# Fitting a nanobody to HicB

The surface that our nanobody covered on its target, HicB, was made of beta strands, a neighbouring helix and nearby loops. The nanobody met it mainly with two of its own loops, CDR2 and CDR3.

Here is the target: MTYFSYKGYKGTIEPQIETGTLYGKLAFIRDLITYEADTLPKLEAEFKTSVDTYLEDCAELGKTPDTPFKGSLNIRIGEELHRRVAIASCNRSINAFICSAIQEKLDRDSTSDQTSK

And here is the starting nanobody: EVQLLESGGGEVQPGGSLRLSCAASGFTFSDAAMSWYRQAPGKQREWVSIISRFGFTFYAESVKGRFTISRDNAKNTLYLQMSSLRAEDTAVYYCARNKVISPGVVIPERVDYWGQGTLVTVKP

Computed backbone of the complex, before any changes:
């Protein structure tokens, strides 16, 4: 996946072929900041403006800006679950096992709603 | 000058549907990002949805899949189609124009003009 990068933030790049436009959003943060344009160079310019605007808004409001999620978590799973995960991982990475389990749980929750979404 | 006039609120049964409209005037509607917010009694105003000038839409998690924002630039009108309504959706709903900093930047928290609101009541 290719991202724009500026001042420690990353931005997504999403084409809309039907309209010939592009949009994106600041990635890996909780706050929603989006940008859009009709060419890739303009989209990158709007991405940089969106980062600068976000930081200015946070300063004006006295809010600490979100720091992008790094993909590292400290979790406490208890001694017995830790033992079971270690055994179940066998000769594979415990990290890979946990990532797979998290993915399965997230996928299951997103499909449990019968609204067909 | 700038006017945002909401309509379409009312009472509805749980599971029902309503369509809110916001007639806009006093600015170039097609150049603006537009939002819906709501405020339940005794609570803070909360963001519901935003639509960019290019028509890209984003939703609060609590309404995703149930509400649809849309715009008609020829009529200078913003819409919110609400379905599968629940008691917790009871609120005054506000049309909002988002502040323009750059034509392509959309930040839901940046609102520079608010409508007067329309009440939606979902019966218990």
């Amino acid at each position: 996946m290719t991202y724009f990068s500026y001042k420690g933030y990353k931005g997504t790049i999403e084409p809309q072929i039907e309209t010939g436009t592009l949009y994106g959003k600041l990635a890996f943060i909780r706050d929603l900041i989006t940008y859009e344009a009709d060419t890739l160079p303009k989209l990158e310019a709007e991405f940089k403006t969106s980062v600068d605007t976000y930081l200015e808004d946070c300063a004006e409001l006295g809010k600490t800006p979100d720091t992008p999620f790094k993909g590292s978590l400290n979790i406490r799973i208890g001694e017995e679950l830790h033992r079971r995960v270690a055994i179940a991982s066998c000769n594979r990475s415990i990290n890979a096992f946990i990532c797979s389990a998290i993915q399965e749980k997230l996928d299951r929750d997103s499909t449990s709603d019968q609204t067909s979404k | 000058e700038v006017q945002l006039l909401e309509s379409g609120g009312g009472e509805v049964q749980p599971g029902g549907s309503l369509r809110l409209s916001c007639a806009a005037s006093g600015f170039t509607f097609s150049d603006a990002a537009m939002s819906w917010y709501r405020q339940a009694p005794g609570k803070q105003r909360e963001w519901v949805s935003i639509i960019s000038r290019f028509g890209f839409t984003f939703y609060a998690e609590s309404v995703k899949g149930r509400f649809t924002i849309s715009r008609d630039n020829a009529k200078n009108t913003l819409y919110l189609q609400m379905s599968s309504l629940r008691a917790e959706d009871t609120a005054v709903y506000y049309c909002a124009r988002n502040k323009v900093i750059s034509p392509g930047v959309v930040i839901p928290e940046r609102v520079d003009y608010w409508g007067q609101g329309t009440l939606v009541t979902v019966k218990p």

Every structure and outcome we will discuss came from computation, with nothing measured by experiment. Each candidate was built on the best design so far and compared with it.

## 1. F58V and P108Y

We begin with Phe58 in CDR2, which lay against HicB's Tyr23, Leu32 and Thr34, and Pro108 in CDR3, which touched the same leucine. With F58V and P108Y, predicted binding suffered, and both were dropped.

Tyr108 touched target Asp31 and Leu32 and gained a backbone hydrogen bond, but Val58 kept only Leu32, and the binder's Phe56 lost contacts too. The CDR2 losses probably outweighed the gain.

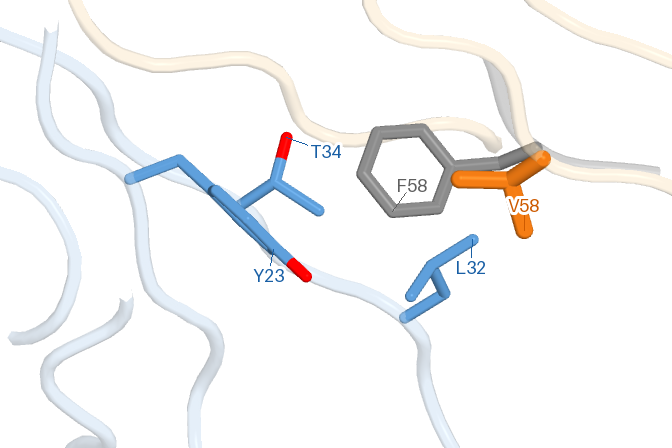
F58V beside target Tyr23, Leu32 and Thr34, with the old side chain gray, the new one orange and target residues blue. Throughout, dashed lines are the polar contacts of just the one model drawn; the text counts only contacts that most of the models share.

## 2. F56L and F58Y

Next came F56L and F58Y, at neighbouring CDR2 rings. Both had touched HicB's Tyr23, and Phe56 also met Gln16, Thr21, Leu22 and Glu36. Modelled binding was diminished, so the starting design stayed.

The complex could not be modelled reliably, and we cannot divide the blame between the edits.

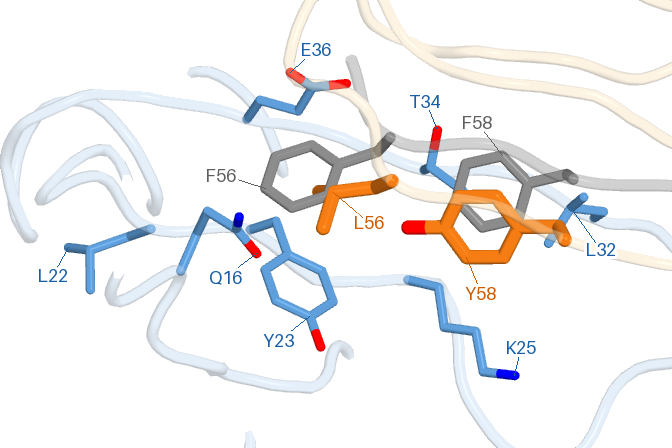
F56L and F58Y among target residues including Gln16, Tyr23, Leu32 and Glu36.

## 3. S52T

Ser52, in CDR2, formed a hydrogen bond with HicB's Glu36. In the S52T candidate, the computed bond with the target was stronger, and the edit was carried forward.

Threonine kept the hydrogen bond and also nestled against Glu36, probably thanks to its extra methyl group. The binder's Phe54 gained a backbone hydrogen bond to that glutamate, while its Val106 lost one to target Thr34.

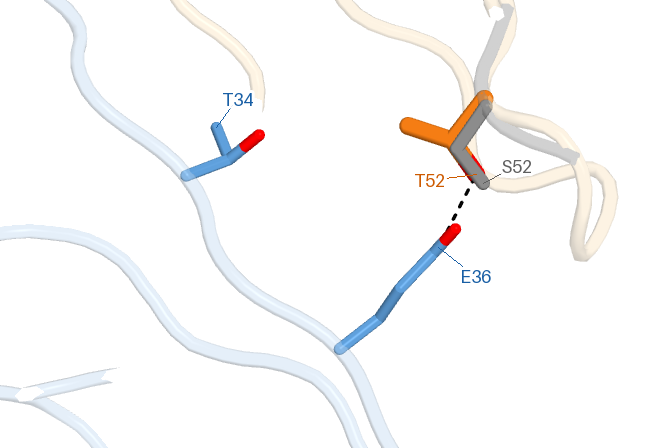
S52T with target Thr34 and Glu36.

## 4. F54R and R110H

Phe54 in CDR2 rested on HicB's Thr21, Glu36 and Ala37, while Arg110 in CDR3 formed a salt bridge with Asp57 on the target helix. The candidate with F54R and R110H was expected to bind far less avidly than the best design so far, and was discarded.

No dependable arrangement emerged. Losing the ring, the salt bridge or both could have been responsible.

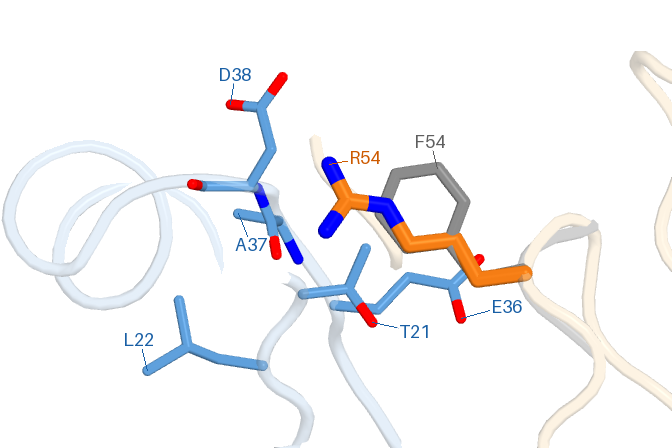
F54R laid onto the earlier design's pose, near target Thr21, Glu36, Ala37 and Asp38.

## 5. F54S

F54S changed only that ring over target Thr21, Glu36 and Ala37. Predicted binding suffered badly, and Phe54 stayed.

Serine hydrogen-bonded to Glu36, but the ring's packing vanished. The binder's Thr52 also stopped pressing against that glutamate, and its Arg53 lost a salt bridge to it. A small polar group was apparently a poor substitute for nonpolar bulk.

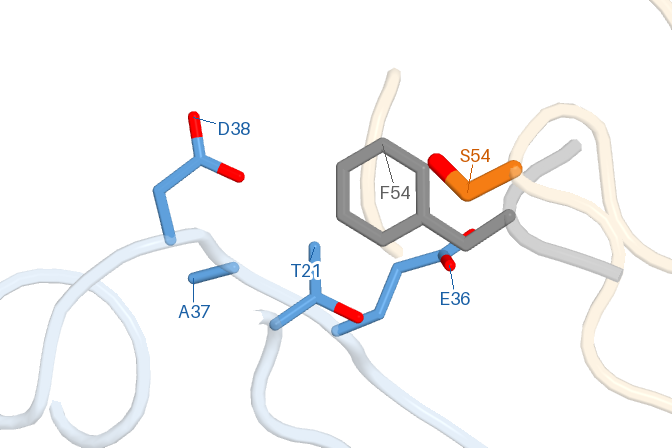
F54S with target Thr21, Glu36, Ala37 and Asp38.

## 6. G104K

Now consider G104K in CDR3, where the glycine backbone had hydrogen-bonded to the backbone of HicB's Glu36. Computed binding was greatly diminished, and the edit was rejected.

The nanobody could not be placed with confidence. Glycine fits spaces and backbone angles that other residues cannot, and this pairing may have depended on that.

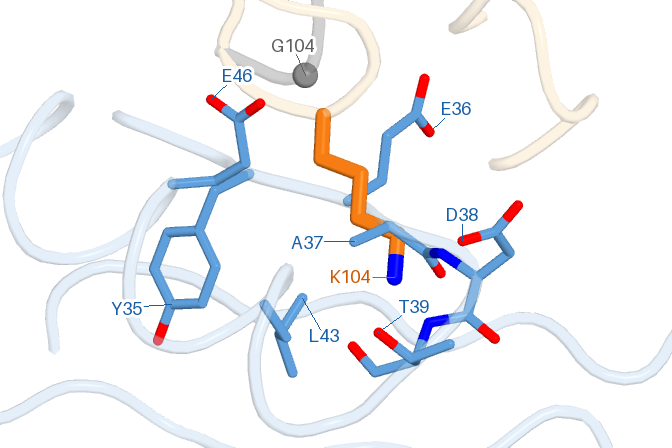
G104K laid onto the earlier design's pose, near target Tyr35, Glu36, Asp38 and Glu46.

## 7. F58S

Back in CDR2, F58S removed the ring covering HicB's Tyr23, Leu32 and Thr34. The modelled bond was far weaker than in the best design so far, which kept Phe58.

Serine only grazed Leu32. The binder's Phe56 also lost packing, and its Arg53 lost the salt bridge, suggesting that Phe58 both covered a hydrophobic patch and steadied its loop.

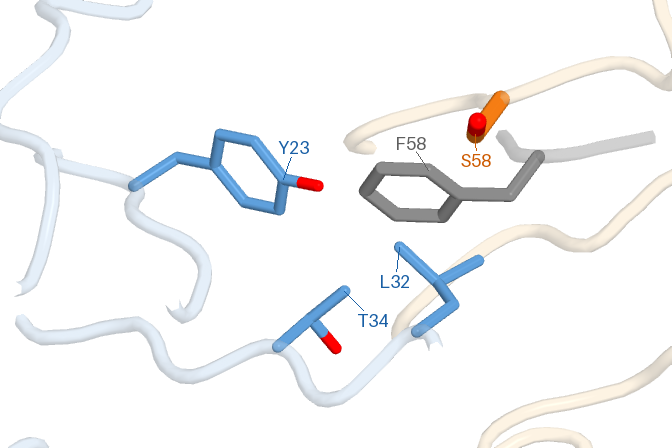
F58S with target Tyr23, Leu32 and Thr34.

## 8. G104R

G104R put arginine at the CDR3 glycine that paired with the backbone of target Glu36. This candidate was predicted to bind far less avidly, and glycine remained.

As with lysine, there was no trustworthy structure to inspect. Despite the acidic target residues nearby, room or backbone shape probably mattered more than charge.

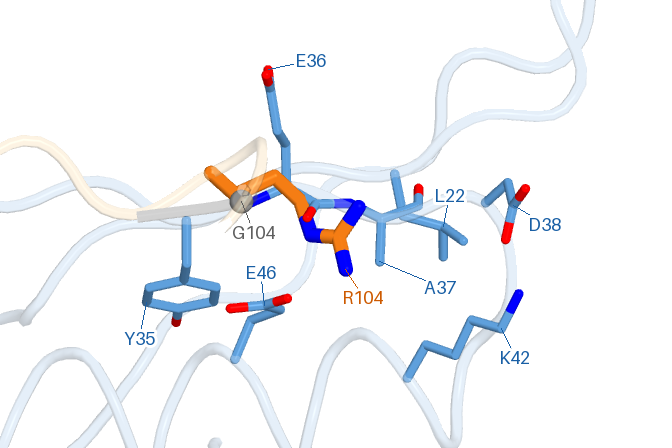
G104R laid onto the earlier design's pose, near target Tyr35, Glu36, Asp38 and Glu46.

## 9. R53S

Arg53, in CDR2, formed a salt bridge with HicB's Glu36. With R53S, predicted binding was essentially unaffected, and the edit was not adopted.

Serine made a hydrogen bond to the same glutamate, so the positive charge seemed dispensable.

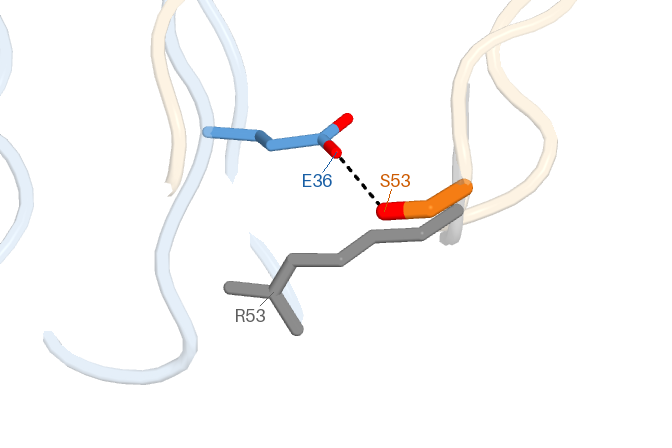
R53S with target Glu36.

## 10. I101Q

We turn to I101Q, at a CDR3 isoleucine that leaned on Thr53 of the target helix. Modelled binding was about the same, and isoleucine stayed.

Glutamine still leaned on Thr53, and the binder's Val106 regained its hydrogen bond to target Thr34. The position apparently tolerated a polar side chain.

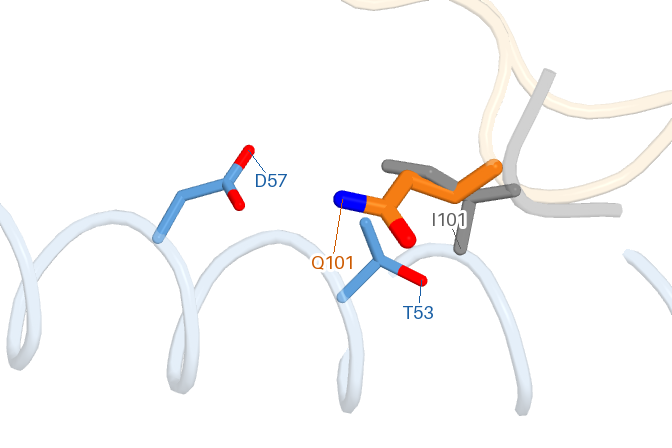
I101Q with target Thr53 and Asp57.

## 11. F58L and I101V

F58L and I101V shrank two hydrophobic residues, the first on HicB's Tyr23, Leu32 and Thr34, the second on its Thr53. The computed bond was weaker than in the best design so far, and neither was kept.

Val101 held its contact, whereas Leu58 reached only Leu32 and its CDR2 neighbours lost contacts. That points toward position 58, although the edits were not tested separately.

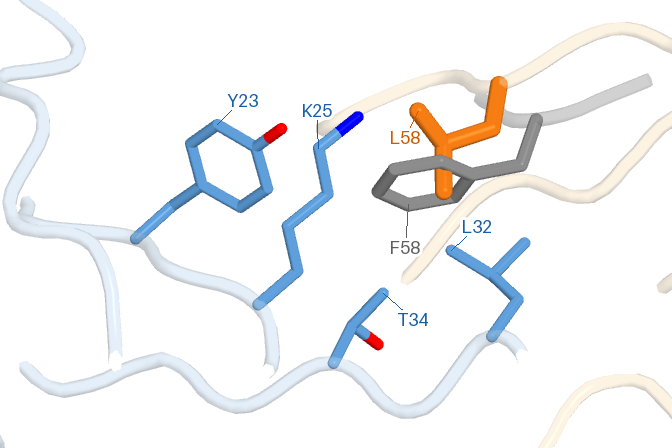
F58L with target Tyr23, Lys25, Leu32 and Thr34.

## 12. R53N and V106F

R53N replaced the arginine bridging to target Glu36, and V106F replaced a CDR3 valine whose backbone paired with target Thr34. The candidate was expected to bind far less avidly and was set aside.

Its placement on HicB was uncertain. Since serine had been tolerated at 53, the bulky ring at 106 was the likelier culprit, though that remained unproven.

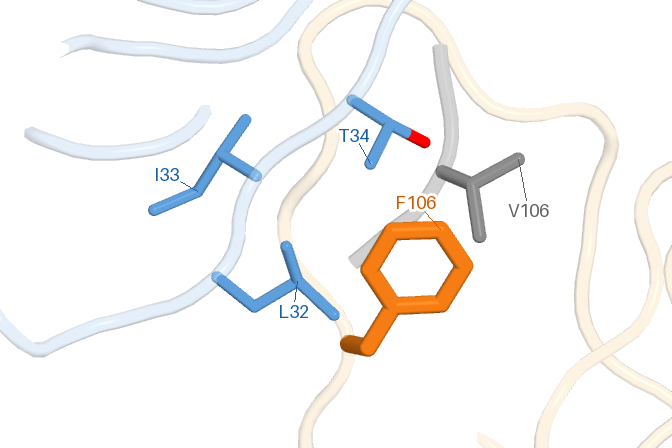
V106F laid onto the earlier design's pose, near target Leu32, Ile33 and Thr34.

## 13. F54L and F56H

F54L and F56H changed the two CDR2 rings that shared HicB's Thr21 and Glu36. Predicted binding improved, and both edits joined S52T.

Leu54 kept the packing and backbone hydrogen bond at Glu36. His56 lay against target Gln16, Tyr23 and Glu36 and added hydrogen bonds to Thr21 and Glu36, although the binder's Arg53 lost its salt bridge. A ring with polar nitrogens plausibly suited this partly polar patch, but the credit belonged to the pair.

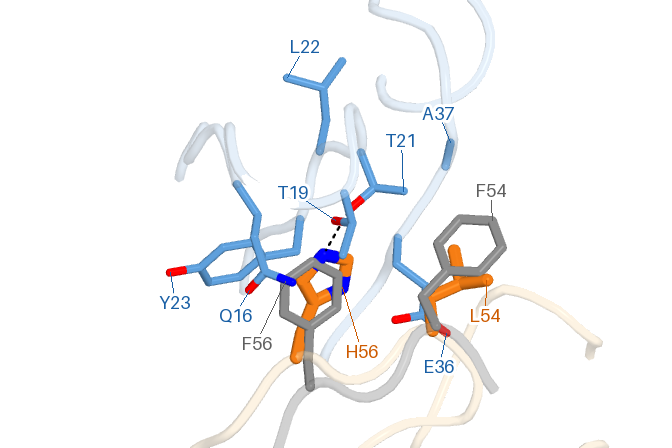
F54L and F56H among target residues including Gln16, Thr21, Tyr23 and Glu36.

## 14. L54K

Here we examine L54K, at the new leucine resting against target Glu36. Computed binding was sharply diminished, so leucine stayed.

Lysine preserved the Glu36 contacts and even added a salt bridge to target Asp38, while the binder's Ile107 lost touch with target Asp57. These contacts hardly explained so large a drop. Perhaps partly burying a charge cost more than the bridge repaid.

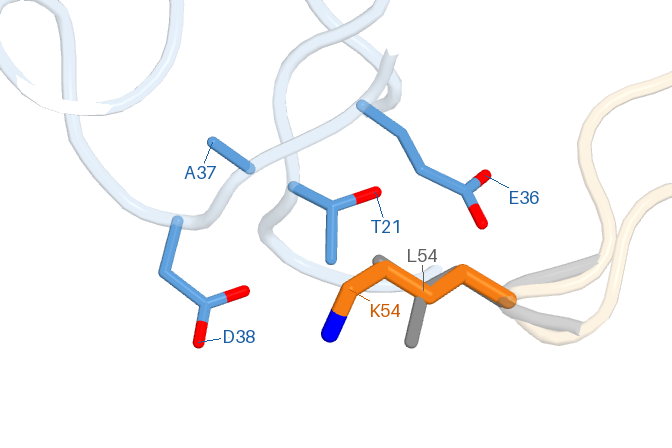
L54K with target Thr21, Glu36, Ala37 and Asp38.

## 15. H56V

His56 touched HicB's Gln16 and Tyr23 and hydrogen-bonded to its Thr21 and Glu36. In the H56V candidate, the modelled bond was weaker, and histidine was retained.

Valine met only Gln16 and Tyr23. Its short, nonpolar side chain offered neither a ring's reach nor hydrogen bonds, which probably explained the loss.

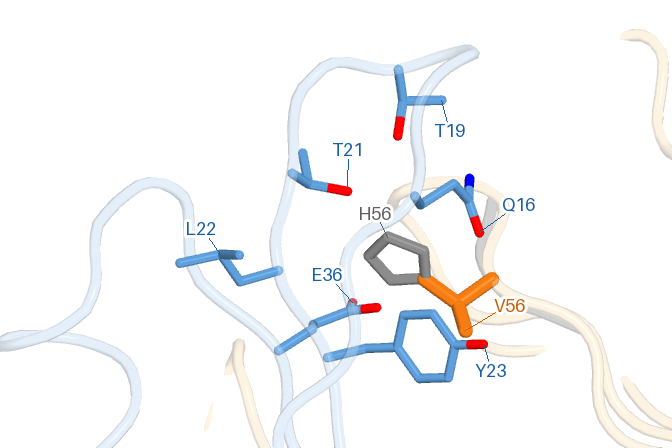
H56V among target residues including Gln16, Thr21, Tyr23 and Glu36.

## 16. P108A

Pro108, in CDR3, sat against HicB's Leu32. The P108A candidate was predicted to bind more avidly than the best design so far, and took its place.

Alanine kept the contact and added a backbone-to-backbone hydrogen bond with Leu32, while the binder's Arg110 reached target Leu61. Proline lacks an amide hydrogen, so replacing it probably extended the pairing between the chains. Tyrosine had made that bond too, in the first candidate, but alongside F58V.

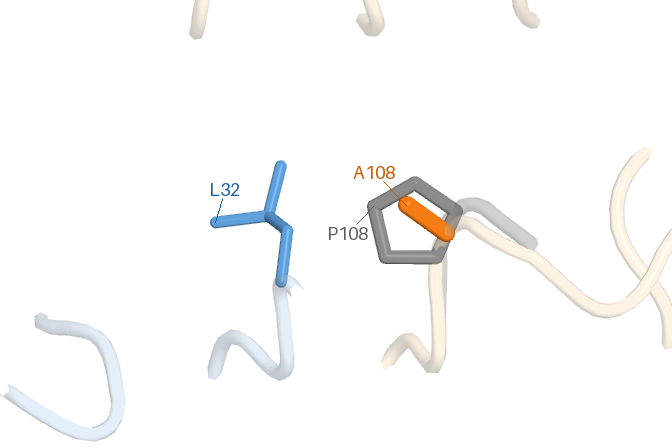
P108A with target Leu32.

## 17. G55A

Gly55, in CDR2, only brushed HicB's Gln16. With G55A, computed binding was about the same, and glycine stayed.

Alanine likewise skimmed Gln16, so its methyl group seemed to add little. Elsewhere, the binder's framework Glu88 came near the similarly charged target Asp113.

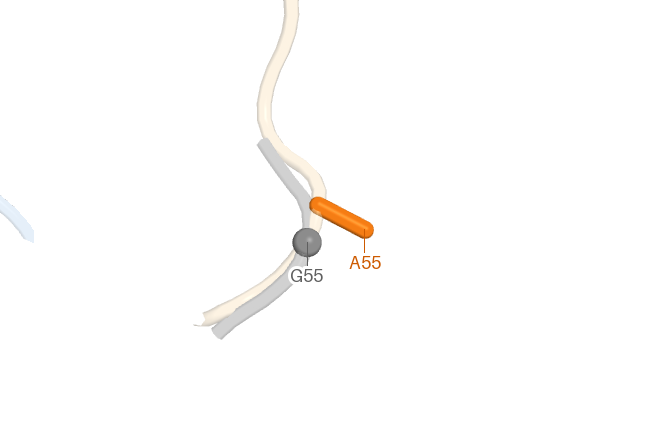
G55A, with no target residue close enough to be drawn.

## 18. F58H and I107Y

Consider F58H together with I107Y. Phe58 by now covered HicB's Tyr23, Lys25, Leu32 and Thr34, while Ile107 in CDR3 touched target Ile33, Thr53 and Asp57. Modelled binding was greatly diminished, and both edits were dropped.

His58 lost Lys25, Tyr107 traded Thr53 for target Tyr54, and the binder's Arg110 left target Leu61, although its Ser102 gained a hydrogen bond to target Glu46. Polarity at 58, bulk at 107 or both may have spoiled the fit.

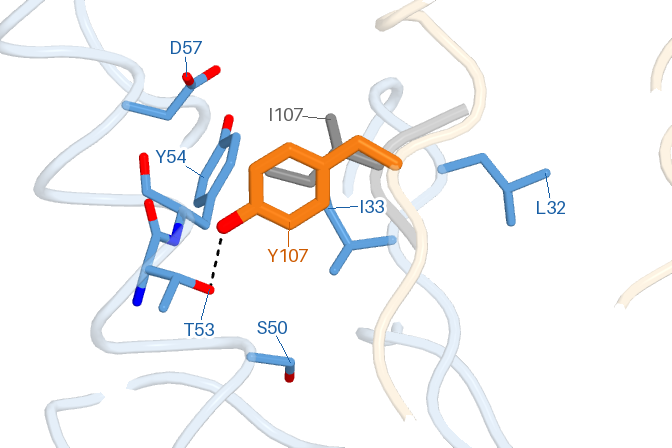
I107Y among target residues including Ile33, Thr53, Tyr54 and Asp57.

## What HicB wanted from a binder

The best design overall was candidate 16, carrying S52T, F54L, F56H and P108A. It was predicted to bind far better than the start, with a confidently modelled interface.

Here is its sequence: EVQLLESGGGEVQPGGSLRLSCAASGFTFSDAAMSWYRQAPGKQREWVSIITRLGHTFYAESVKGRFTISRDNAKNTLYLQMSSLRAEDTAVYYCARNKVISPGVVIAERVDYWGQGTLVTVKP

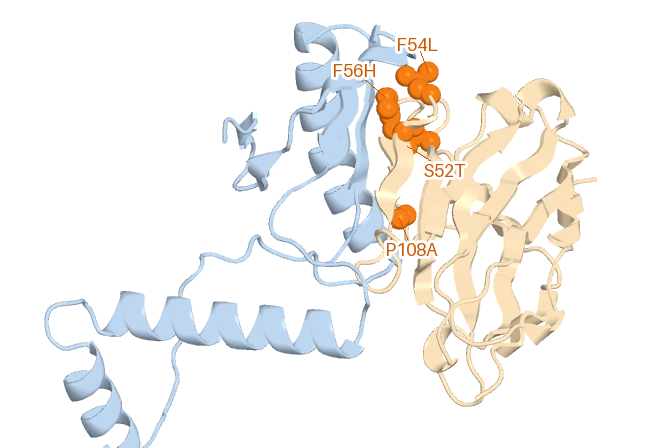
The whole final complex, with HicB pale blue, the nanobody pale orange and the side chains that differ from the start as orange spheres.

In CDR2, the predictions favored surrounding HicB's Glu36 with threonine at 52, a sizeable nonpolar residue at 54, and a ring at 56, best seen as hydrogen-bonding histidine alongside Leu54. At 58 they favored phenylalanine over target Tyr23, Leu32 and Thr34. Every candidate that replaced it fared worse, though only serine was tried alone.

In CDR3, they favored a backbone able to pair with the target's, with glycine at 104, valine retained at 106, and alanine rather than proline at 108. The binder's nonpolar Val105 and Ile107 lay on the helix, and its Glu109 and Arg110 formed salt bridges with target Lys63 and Asp57, though none was edited in isolation.

Binder positions 53, 55 and 101 tolerated the single edits tried. What the predictions discouraged was serine at 54, valine at 56, shrinking 58, and long, positive side chains at 54 or 104, however inviting the acidic surface nearby might look.